# Fitting an antibody to an E. coli RHS repeat protein

This site poses a mixed chemical problem: strands rich in aromatic side chains lie beside loops bearing both positive and negative charges. A binder must cover nonpolar surface without leaving polar groups stranded. The target is an RHS repeat domain-containing protein from Escherichia coli, and the binder is an antibody Fv, numbered sequentially along each chain. All structures and binding effects here are computed and would need testing at the bench.

Target: DPLQQNTRYQYDRHGQVVQITDARGGNKYLQWNEDGQLTRHTDCSGSQTTWFYDERTRLIRMTDAQSHSTRYGYDDNGHLVEVILADGRTAHYQPDAAG

Starting design: VH: EVQLLESGGGLEQPGGSLRLSCVVSGFTFSESIMNWVRQAPGKGLEWVAIIREGGGRKYHADSVKGRFTISRDDSKNTLFLQMNNLRAEDTAVYYCTTRGLSESGTPELFWGQGTLVTVSS VL: DIVMTQSPLSLPVSPGEPASISCRSTQSEELQRLAPPDWYLQKPGQSPQLLIYLASNRASGVPDRFSGSGSGTYFTLKISRVEAEDFGVYYCVQRFQLPITFGQGTKLEIK

Folding the sequences together gives this model.
């Protein structure tokens, strides 16, 4: 795995990756919330992807580098029931009787 | 050297209570994110609870929510798990665990030796 | 909750032979790409230890016969030549969305 031998990582005090430097010196940055969940990735060009979470630590929105957002909806039991893409396409899920 | 030492396990009846302790040394406990993870005999690992530095943010697995409470006392470098209304399915070895950095600066996982909780009538 | 599904659950091998263990995640592909799972090893009678973090990075002290990889929501741990100290139960773990969830475990055992 010679390409990974040249990749360097920087970590926060909790062992989470905050920076990845590839063999050519390109940097990618990661940000984490206080719950240990990924909230932002910044690639070598400065393009950003952002993840948003609710008070129950569930993923509710992802915004890509083109500012297109995907939204995630949950039922009262915490099951994912809806994904809405930036272009309006929507997937709906129904938990079965087993959950 | 990082050390995590659990205690407080034992035999209890359904509906009973136990309090587990985990005494920590070898890193700055007040800045740590601490977890309890359990393993029923012959079974896999199950996350039980997490508590962030400062103690204000804590979360419990649904299987124990309302019955177990994670807490910490930073002045004593001690993590706790208060277990109420015990059930047979709570029988397990309970580990305290945290992630941190190795001496070389890469991620490392620190675990205690575990303490056995047995719930049977 | 994010479900981690391992295969196989039991893997008998002889020392010196290769081994391969897989893990599939129900996490979104985009998040999983940047925050992929870890692998833990629990040797008999011991507490778990970190083997591989973020799908492919060996933890301190882990021999290079261990390698991890992944694509999308599917991840693989490989051991190029199994040694006596490698037997035990392997778990894939996602810790980036609560609840923290583990695969069922794969018991690597002597054939």
């Amino acid at each position: 795995d010679p390409l990974q031998q040249n990749t360097r990582y920087q970590y926060d005090r909790h062992g989470q990756v905050v920076q990845i430097t590839d063999a050519r010196g390109g940097n990618k940055y990661l940000q984490w919330n206080e719950d240990g969940q990924l909230t932002r990735h910044t690639d070598c060009s400065g393009s950003q992807t952002t993840w948003f979470y609710d008070e129950r630590t569930r993923l509710i929105r992802m915004t890509d580098a083109q500012s297109h957002s995907t939204r995630y909806g949950y039922d009262d039991n915490g099951h994912l029931v809806e994904v809405i893409l930036a272009d309006g396409r929507t997937a709906h899920y129904q938990p079965d009787a087993a959950g | 050297e990082v050390q995590l030492l659990e205690s407080g396990g034992g035999l209890e009846q359904p509906g009973g209570s136990l309090r587990l302790s985990c005494v920590v040394s070898g890193f700055t406990f007040s800045e740590s994110i601490m977890n309890w993870v359990r393993q029923a005999p012959g079974k896999g690992l199950e996350w039980v609870a997490i508590i962030r530095e400062g103690g204000g943010r804590k979360y419990h697995a649904d299987s124990v929510k309302g019955r177990f409470t994670i807490s910490r006392d930073d002045s004593k470098n001690t993590l706790f798990l208060q277990m109420n209304n015990l059930r047979a399915e709570d029988t397990a070895v309970y580990y305290c665990t945290t992630r941190g950095l190795s001496e070389s600066g890469t991620p490392e996982l620190f675990w205690g030796q575990g303490t056995l909780v047995t719930v049977s009538s | 909750d994010i479900v981690m599904t391992q295969s196989p659950l039991s893997l008998p091998v002889s020392p010196g032979e290769p081994a391969s263990i897989s893990c599939r995640s129900t996490q979104s592909e985009e998040l999983q790409r940047l925050a992929p799972p870890d692998w833990y090893l629990q040797k008999p009678g011991q507490s778990p230890q970190l083997l591989i973090y973020l799908a492919s990075n060996r933890a301190s002290g882990v021999p290079d016969r261990f390698s991890g990889s992944g694509s999308g929501t599917y991840f693989t741990l490989k051991i190029s030549r199994v040694e006596a100290e490698d037997f035990g139960v392997y778990y894939c773990v996602q810790r980036f969305q609560l609840p923290i969830t583990f695969g069922q475990g794969t018991k690597l055992e002597i054939k």

## Round 1: VH I33T and G100T

The starting design, our current lead, has no reliable pose, so its contacts are unknown. Is putting threonine at Ile33 in CDR-H1 and Gly100 in CDR-H3 a help or a hindrance?

Result: A predicted hindrance. No binding mode emerges to explain why.

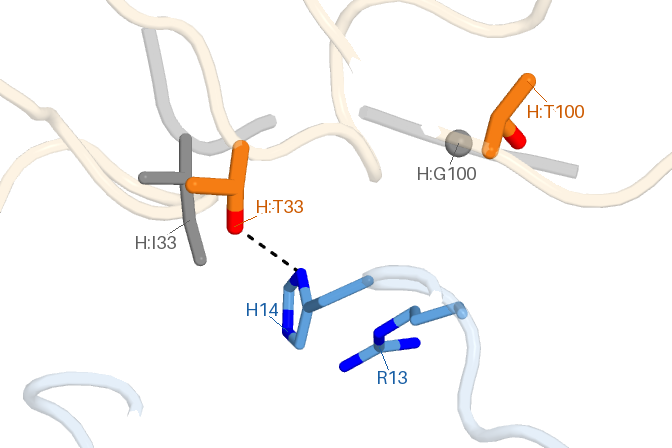
VH I33T and G100T near target Arg13 and His14, with old side chains gray, new ones orange and target residues blue. Each close-up shows one of several predicted models, with close polar atoms joined by dashes; the text counts only contacts that most of the models share.

## Round 2: VH E53T and L101D

These mutations remove a negative charge from CDR-H2 and add one to CDR-H3. Would binding be stronger or weaker?

Result: Weaker, by prediction. The Fv's placement remains uncertain.

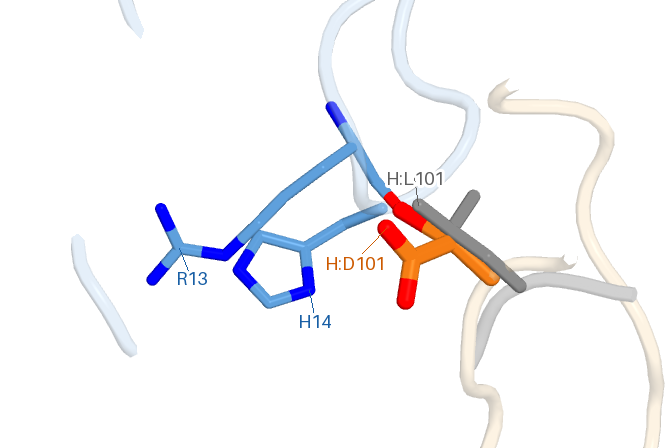
VH L101D near target Arg13 and His14, with the old binder overlaid on the new pose.

## Round 3: VH G105H and T106D

Does placing histidine and aspartate side by side in CDR-H3 favour binding or disfavour it?

Result: It is predicted to disfavour it. Neither residue finds an identifiable partner.

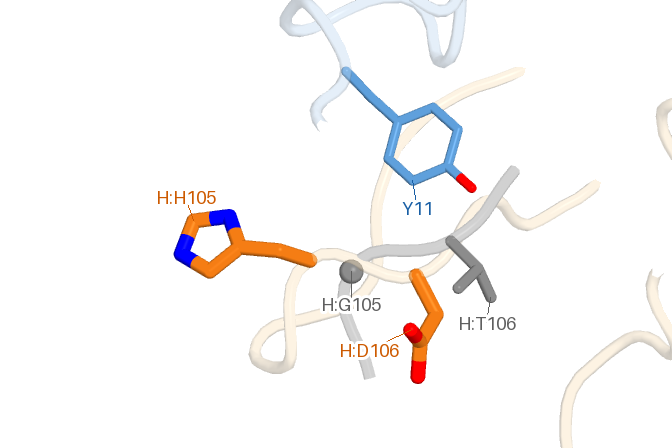
VH G105H and T106D near target Tyr11.

## Round 4: VH P107Y and VL E30F

Aromatic rings replace a CDR-H3 proline and a CDR-L1 glutamate. Is this variant predicted to bind more strongly?

Result: No, it is expected to bind more weakly, again without a dependable pose.

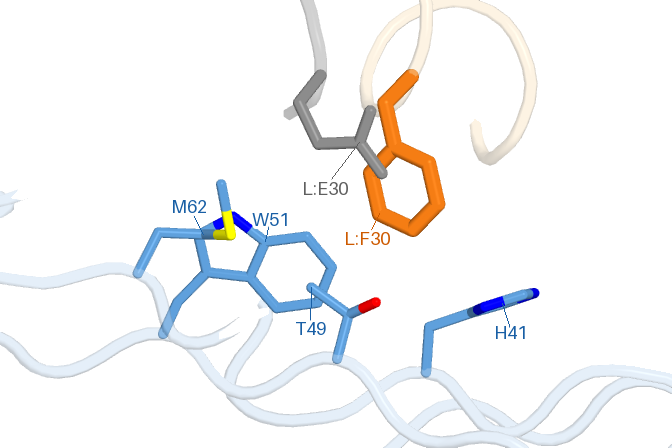
VL E30F near target His41, Thr49, Trp51 and Met62.

## Round 5: VH R99L and VL L34G

What is the binding outcome of removing a charge from CDR-H3 and a leucine side chain from CDR-L1?

Result: A computed reduction. The complex is too uncertain to suggest a cause.

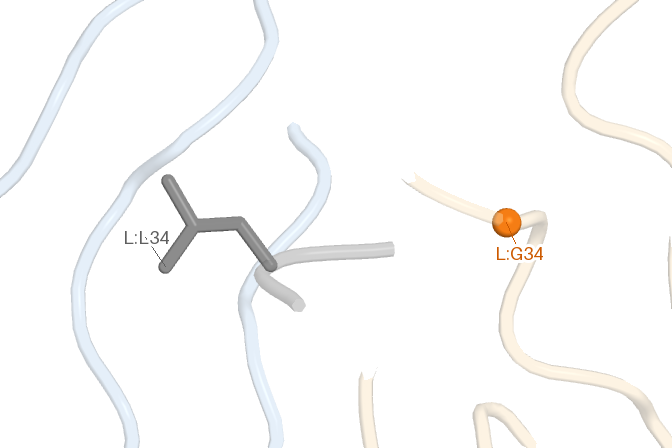
VL L34G, with the old binder overlaid on the new pose and no target residue close enough to draw.

## Round 6: VL L31H and Y53R

Does a histidine in CDR-L1, together with an arginine in the framework, help or hinder?

Result: The pair is predicted to hinder. The pose stays unresolved, and the starting design remains the current lead.

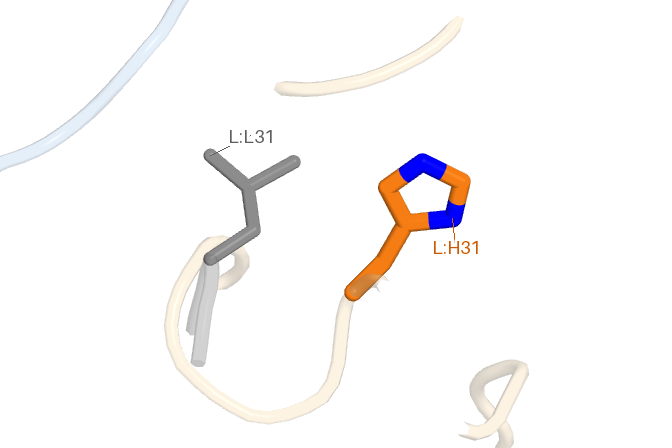
VL L31H, with the old binder overlaid on the new pose and no target residue within drawing range.

## Round 7: VH T106Y and VL S28I

If small hydroxyl-bearing residues in CDR-H3 and CDR-L1 became bulkier and more hydrophobic, would the binder be stronger or weaker?

Result: Stronger in the prediction, and both mutations are kept. A pose now appears, with VL Ile28 resting on target Tyr72 and VH Tyr106 grazing target Tyr11. Covering aromatic surface may help anchor the Fv, though the two contributions cannot be separated.

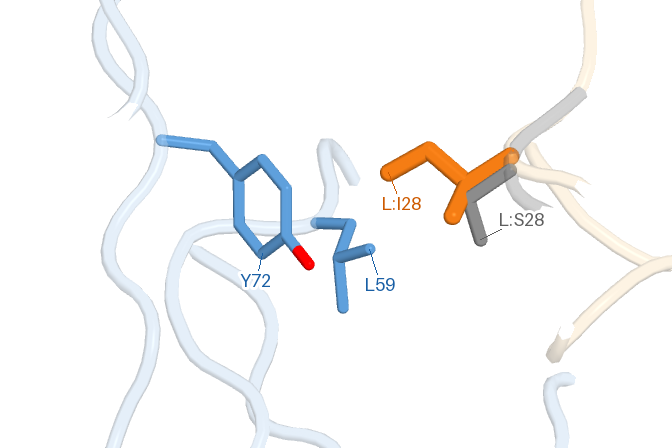
VL S28I beside target Leu59 and Tyr72.

## Round 8: VL L34F and S56R

VL Leu34 lies against target Leu38, His41 and Trp51, while Ser56 in CDR-L2 makes a backbone hydrogen bond with target Gln4. Do phenylalanine and arginine here favour binding?

Result: They are predicted to favour it, and both enter the current lead. Phe34 meets the same three residues, perhaps filling the patch better with its broad ring, while Arg56 only brushes Gln4. Elsewhere, VH Arg57 gains packing and a salt bridge with target Glu34, and VL Asp1 forms a backbone hydrogen bond with target Gly78.

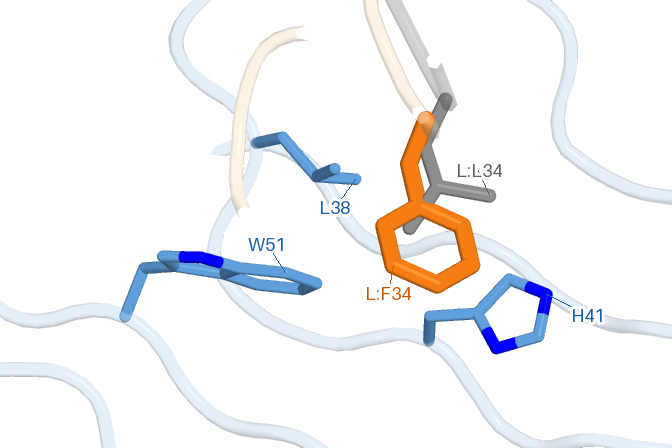
VL L34F beside target Leu38, His41 and Trp51.

## Round 9: VH R57Y and VL F96L

Arg57 in CDR-H2 forms salt bridges with target Glu34 and Asp35. Phe96 in CDR-L3 leans on target Trp32 and makes a backbone hydrogen bond with Gln37. Is the double mutant predicted to bind more strongly?

Result: No, modelled binding weakens and the pose becomes unreliable. Tyrosine cannot offset the acidic pair's charge, a plausible cause, although two residues change at once.

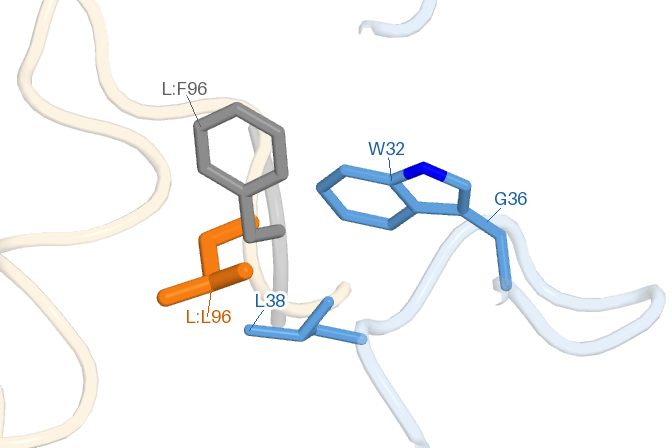
VL F96L near target Trp32, Gly36 and Leu38.

## Round 10: VH G56S and R57Y

VH Gly56 has no lasting target contact, while its neighbour Arg57 engages target Glu34 and Asp35. What is the outcome of replacing both?

Result: A large predicted reduction, with no clear pose. Lost charge pairing is again a suspect, and serine may also restrict the loop.

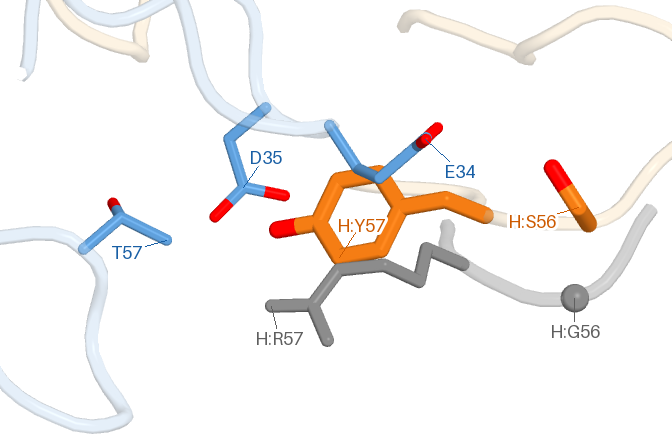
VH G56S and R57Y near target Glu34, Asp35 and Thr57.

## Round 11: VH L101Y and VL F34L

VH Leu101 touches target Tyr11, and VL Phe34 covers target Leu38, His41 and Trp51. Is enlarging the first and shrinking the second a help or a hindrance?

Result: A major hindrance, by prediction, leaving no settled pose. Leucine at VL 34 allowed a pose in round 7, so crowding by VH Tyr101 may contribute.

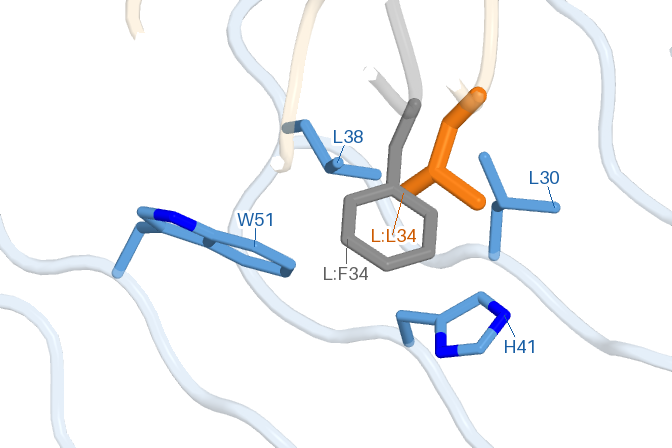
VL F34L near target Leu30, Leu38, His41 and Trp51.

## Round 12: VH R57A and P107L

VH Arg57 pairs with the target's acidic loop, and Pro107 sits against target Tyr11 and Gly15. Would alanine and leucine make a stronger or weaker binder?

Result: Much weaker, as computed, and the pose is lost. Alanine, like tyrosine, cannot form salt bridges, and removing proline may loosen CDR-H3.

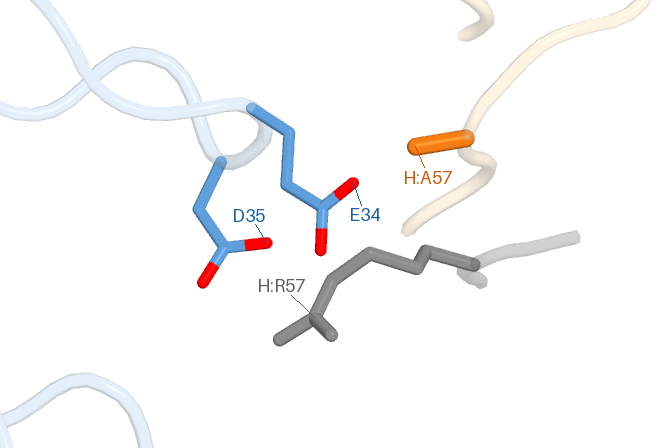
VH R57A near target Glu34 and Asp35.

## Round 13: VL F34Y and Y53K

VL Phe34 occupies the target's Trp51 patch, while VL Tyr53 both packs against and hydrogen-bonds to target Tyr11. Do these mutations favour binding or disfavour it?

Result: They are predicted to disfavour it. Tyr34 keeps its predecessor's contacts, reaches target Leu30 and hydrogen-bonds to His41, but Lys53 finds no steady partner. The pose shifts, drawing VH Arg52 and Tyr59 off target Asp35. These losses seem to outweigh the gains, which include a hydrogen bond from VH Arg99 to the target's His14 backbone.

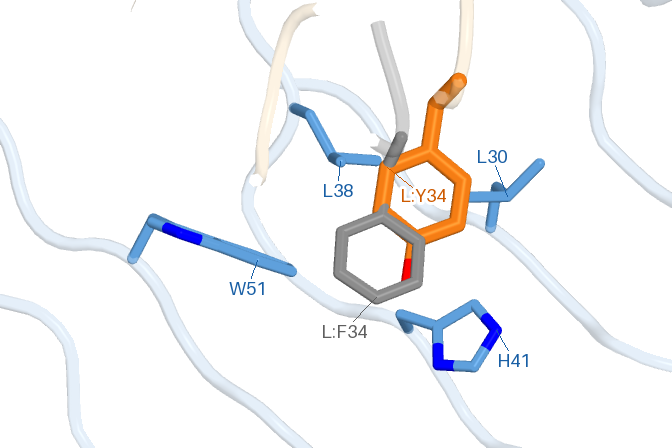
VL F34Y beside target Leu30, Leu38, His41 and Trp51.

## Round 14: VH G100L and VL I28S

VH Gly100 skims target Arg13, His14 and Gly15, and VL Ile28 nestles against target Leu59, Tyr72 and Leu80. Is this variant predicted to bind more strongly?

Result: No, it is expected to bind far more weakly, with no trustworthy pose. Serine probably gives up a hydrophobic anchor, while leucine may crowd the target loop.

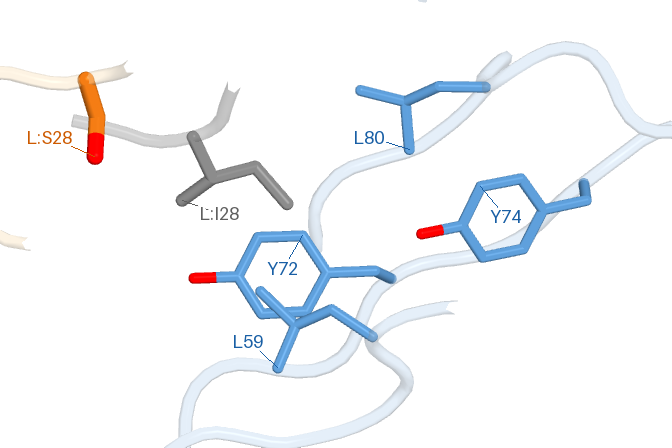
VL I28S near target Leu59, Tyr72, Tyr74 and Leu80.

## Round 15: VL A55G and F96L

Ala55 in CDR-L2 has no steady contact, whereas VL Phe96 touches target Trp32 and bonds to Gln37 through the backbone. What is the outcome of trimming both?

Result: A large predicted improvement, and both mutations are kept. Gly55 still has no partner, and Leu96 retains the hydrogen bond but leaves Trp32. VL Ala35 now meets that tryptophan, VL Leu31 packs against target Tyr53, and VL Glu30 gains a backbone hydrogen bond with target Trp51. VH Arg57 loses target Glu34, and VH Tyr59 loses a hydrogen bond to Asp35.

The smaller residues may let CDR-L1 settle closer. F96L also appeared in round 9, so its companion mutation evidently matters.

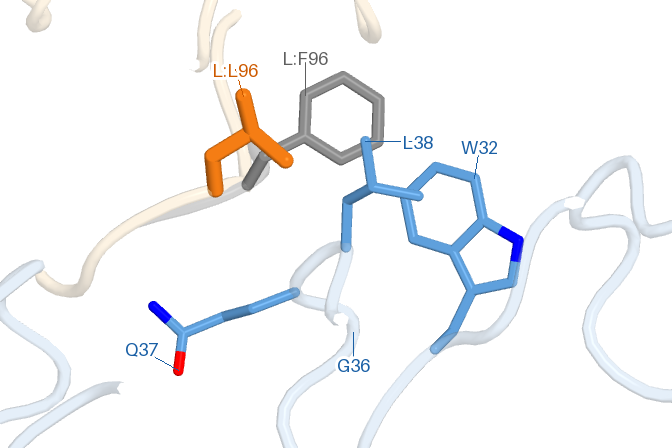
VL F96L near target Trp32, Gly36, Gln37 and Leu38.

## The resulting design

The best design carries VH T106Y and VL S28I, L34F, A55G, S56R and F96L. Its predicted binding is far better than the start's, with moderate confidence in the interface.

Final design: VH: EVQLLESGGGLEQPGGSLRLSCVVSGFTFSESIMNWVRQAPGKGLEWVAIIREGGGRKYHADSVKGRFTISRDDSKNTLFLQMNNLRAEDTAVYYCTTRGLSESGYPELFWGQGTLVTVSS VL: DIVMTQSPLSLPVSPGEPASISCRSTQIEELQRFAPPDWYLQKPGQSPQLLIYLGRNRASGVPDRFSGSGSGTYFTLKISRVEAEDFGVYYCVQRLQLPITFGQGTKLEIK

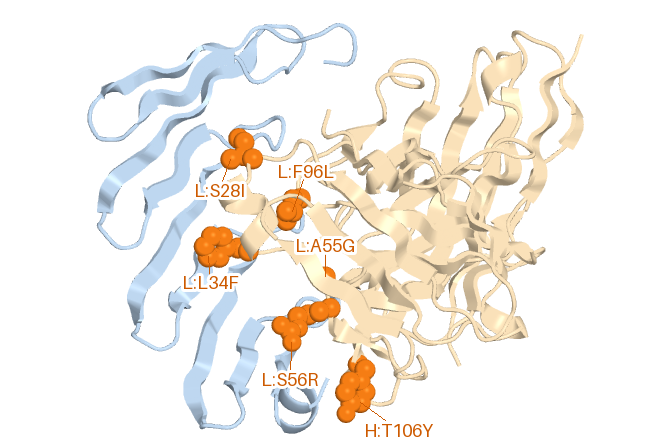
The final complex, with the target pale blue, the binder pale orange and mutated side chains as orange spheres.

## What does this target want from a binder?

The predictions favour a hydrophobic CDR-L1: isoleucine at VL 28 against target Leu59, Tyr72 and Leu80, leucine at VL 31 beside target Leu38 and Tyr53, and phenylalanine at VL 34 over target His41 and Trp51. Target Tyr11 is best covered by rings and nonpolar groups, here VL Tyr53 and VH Leu101, Tyr106 and Pro107.

The loops suit complementary charges: VH Arg52 and Arg57 at the acidic Glu34–Asp35 pair, VH Glu53 at target Arg13, and VL Arg56 at target Asp1. Small VL Gly55 and Leu96 are favoured together.

The predictions discourage removing the charge at VH 57, enlarging VH Gly100, returning VL 28 to serine, or replacing VL Tyr53 with a basic residue. Every mutation was tested in a pair, so these preferences remain inferences.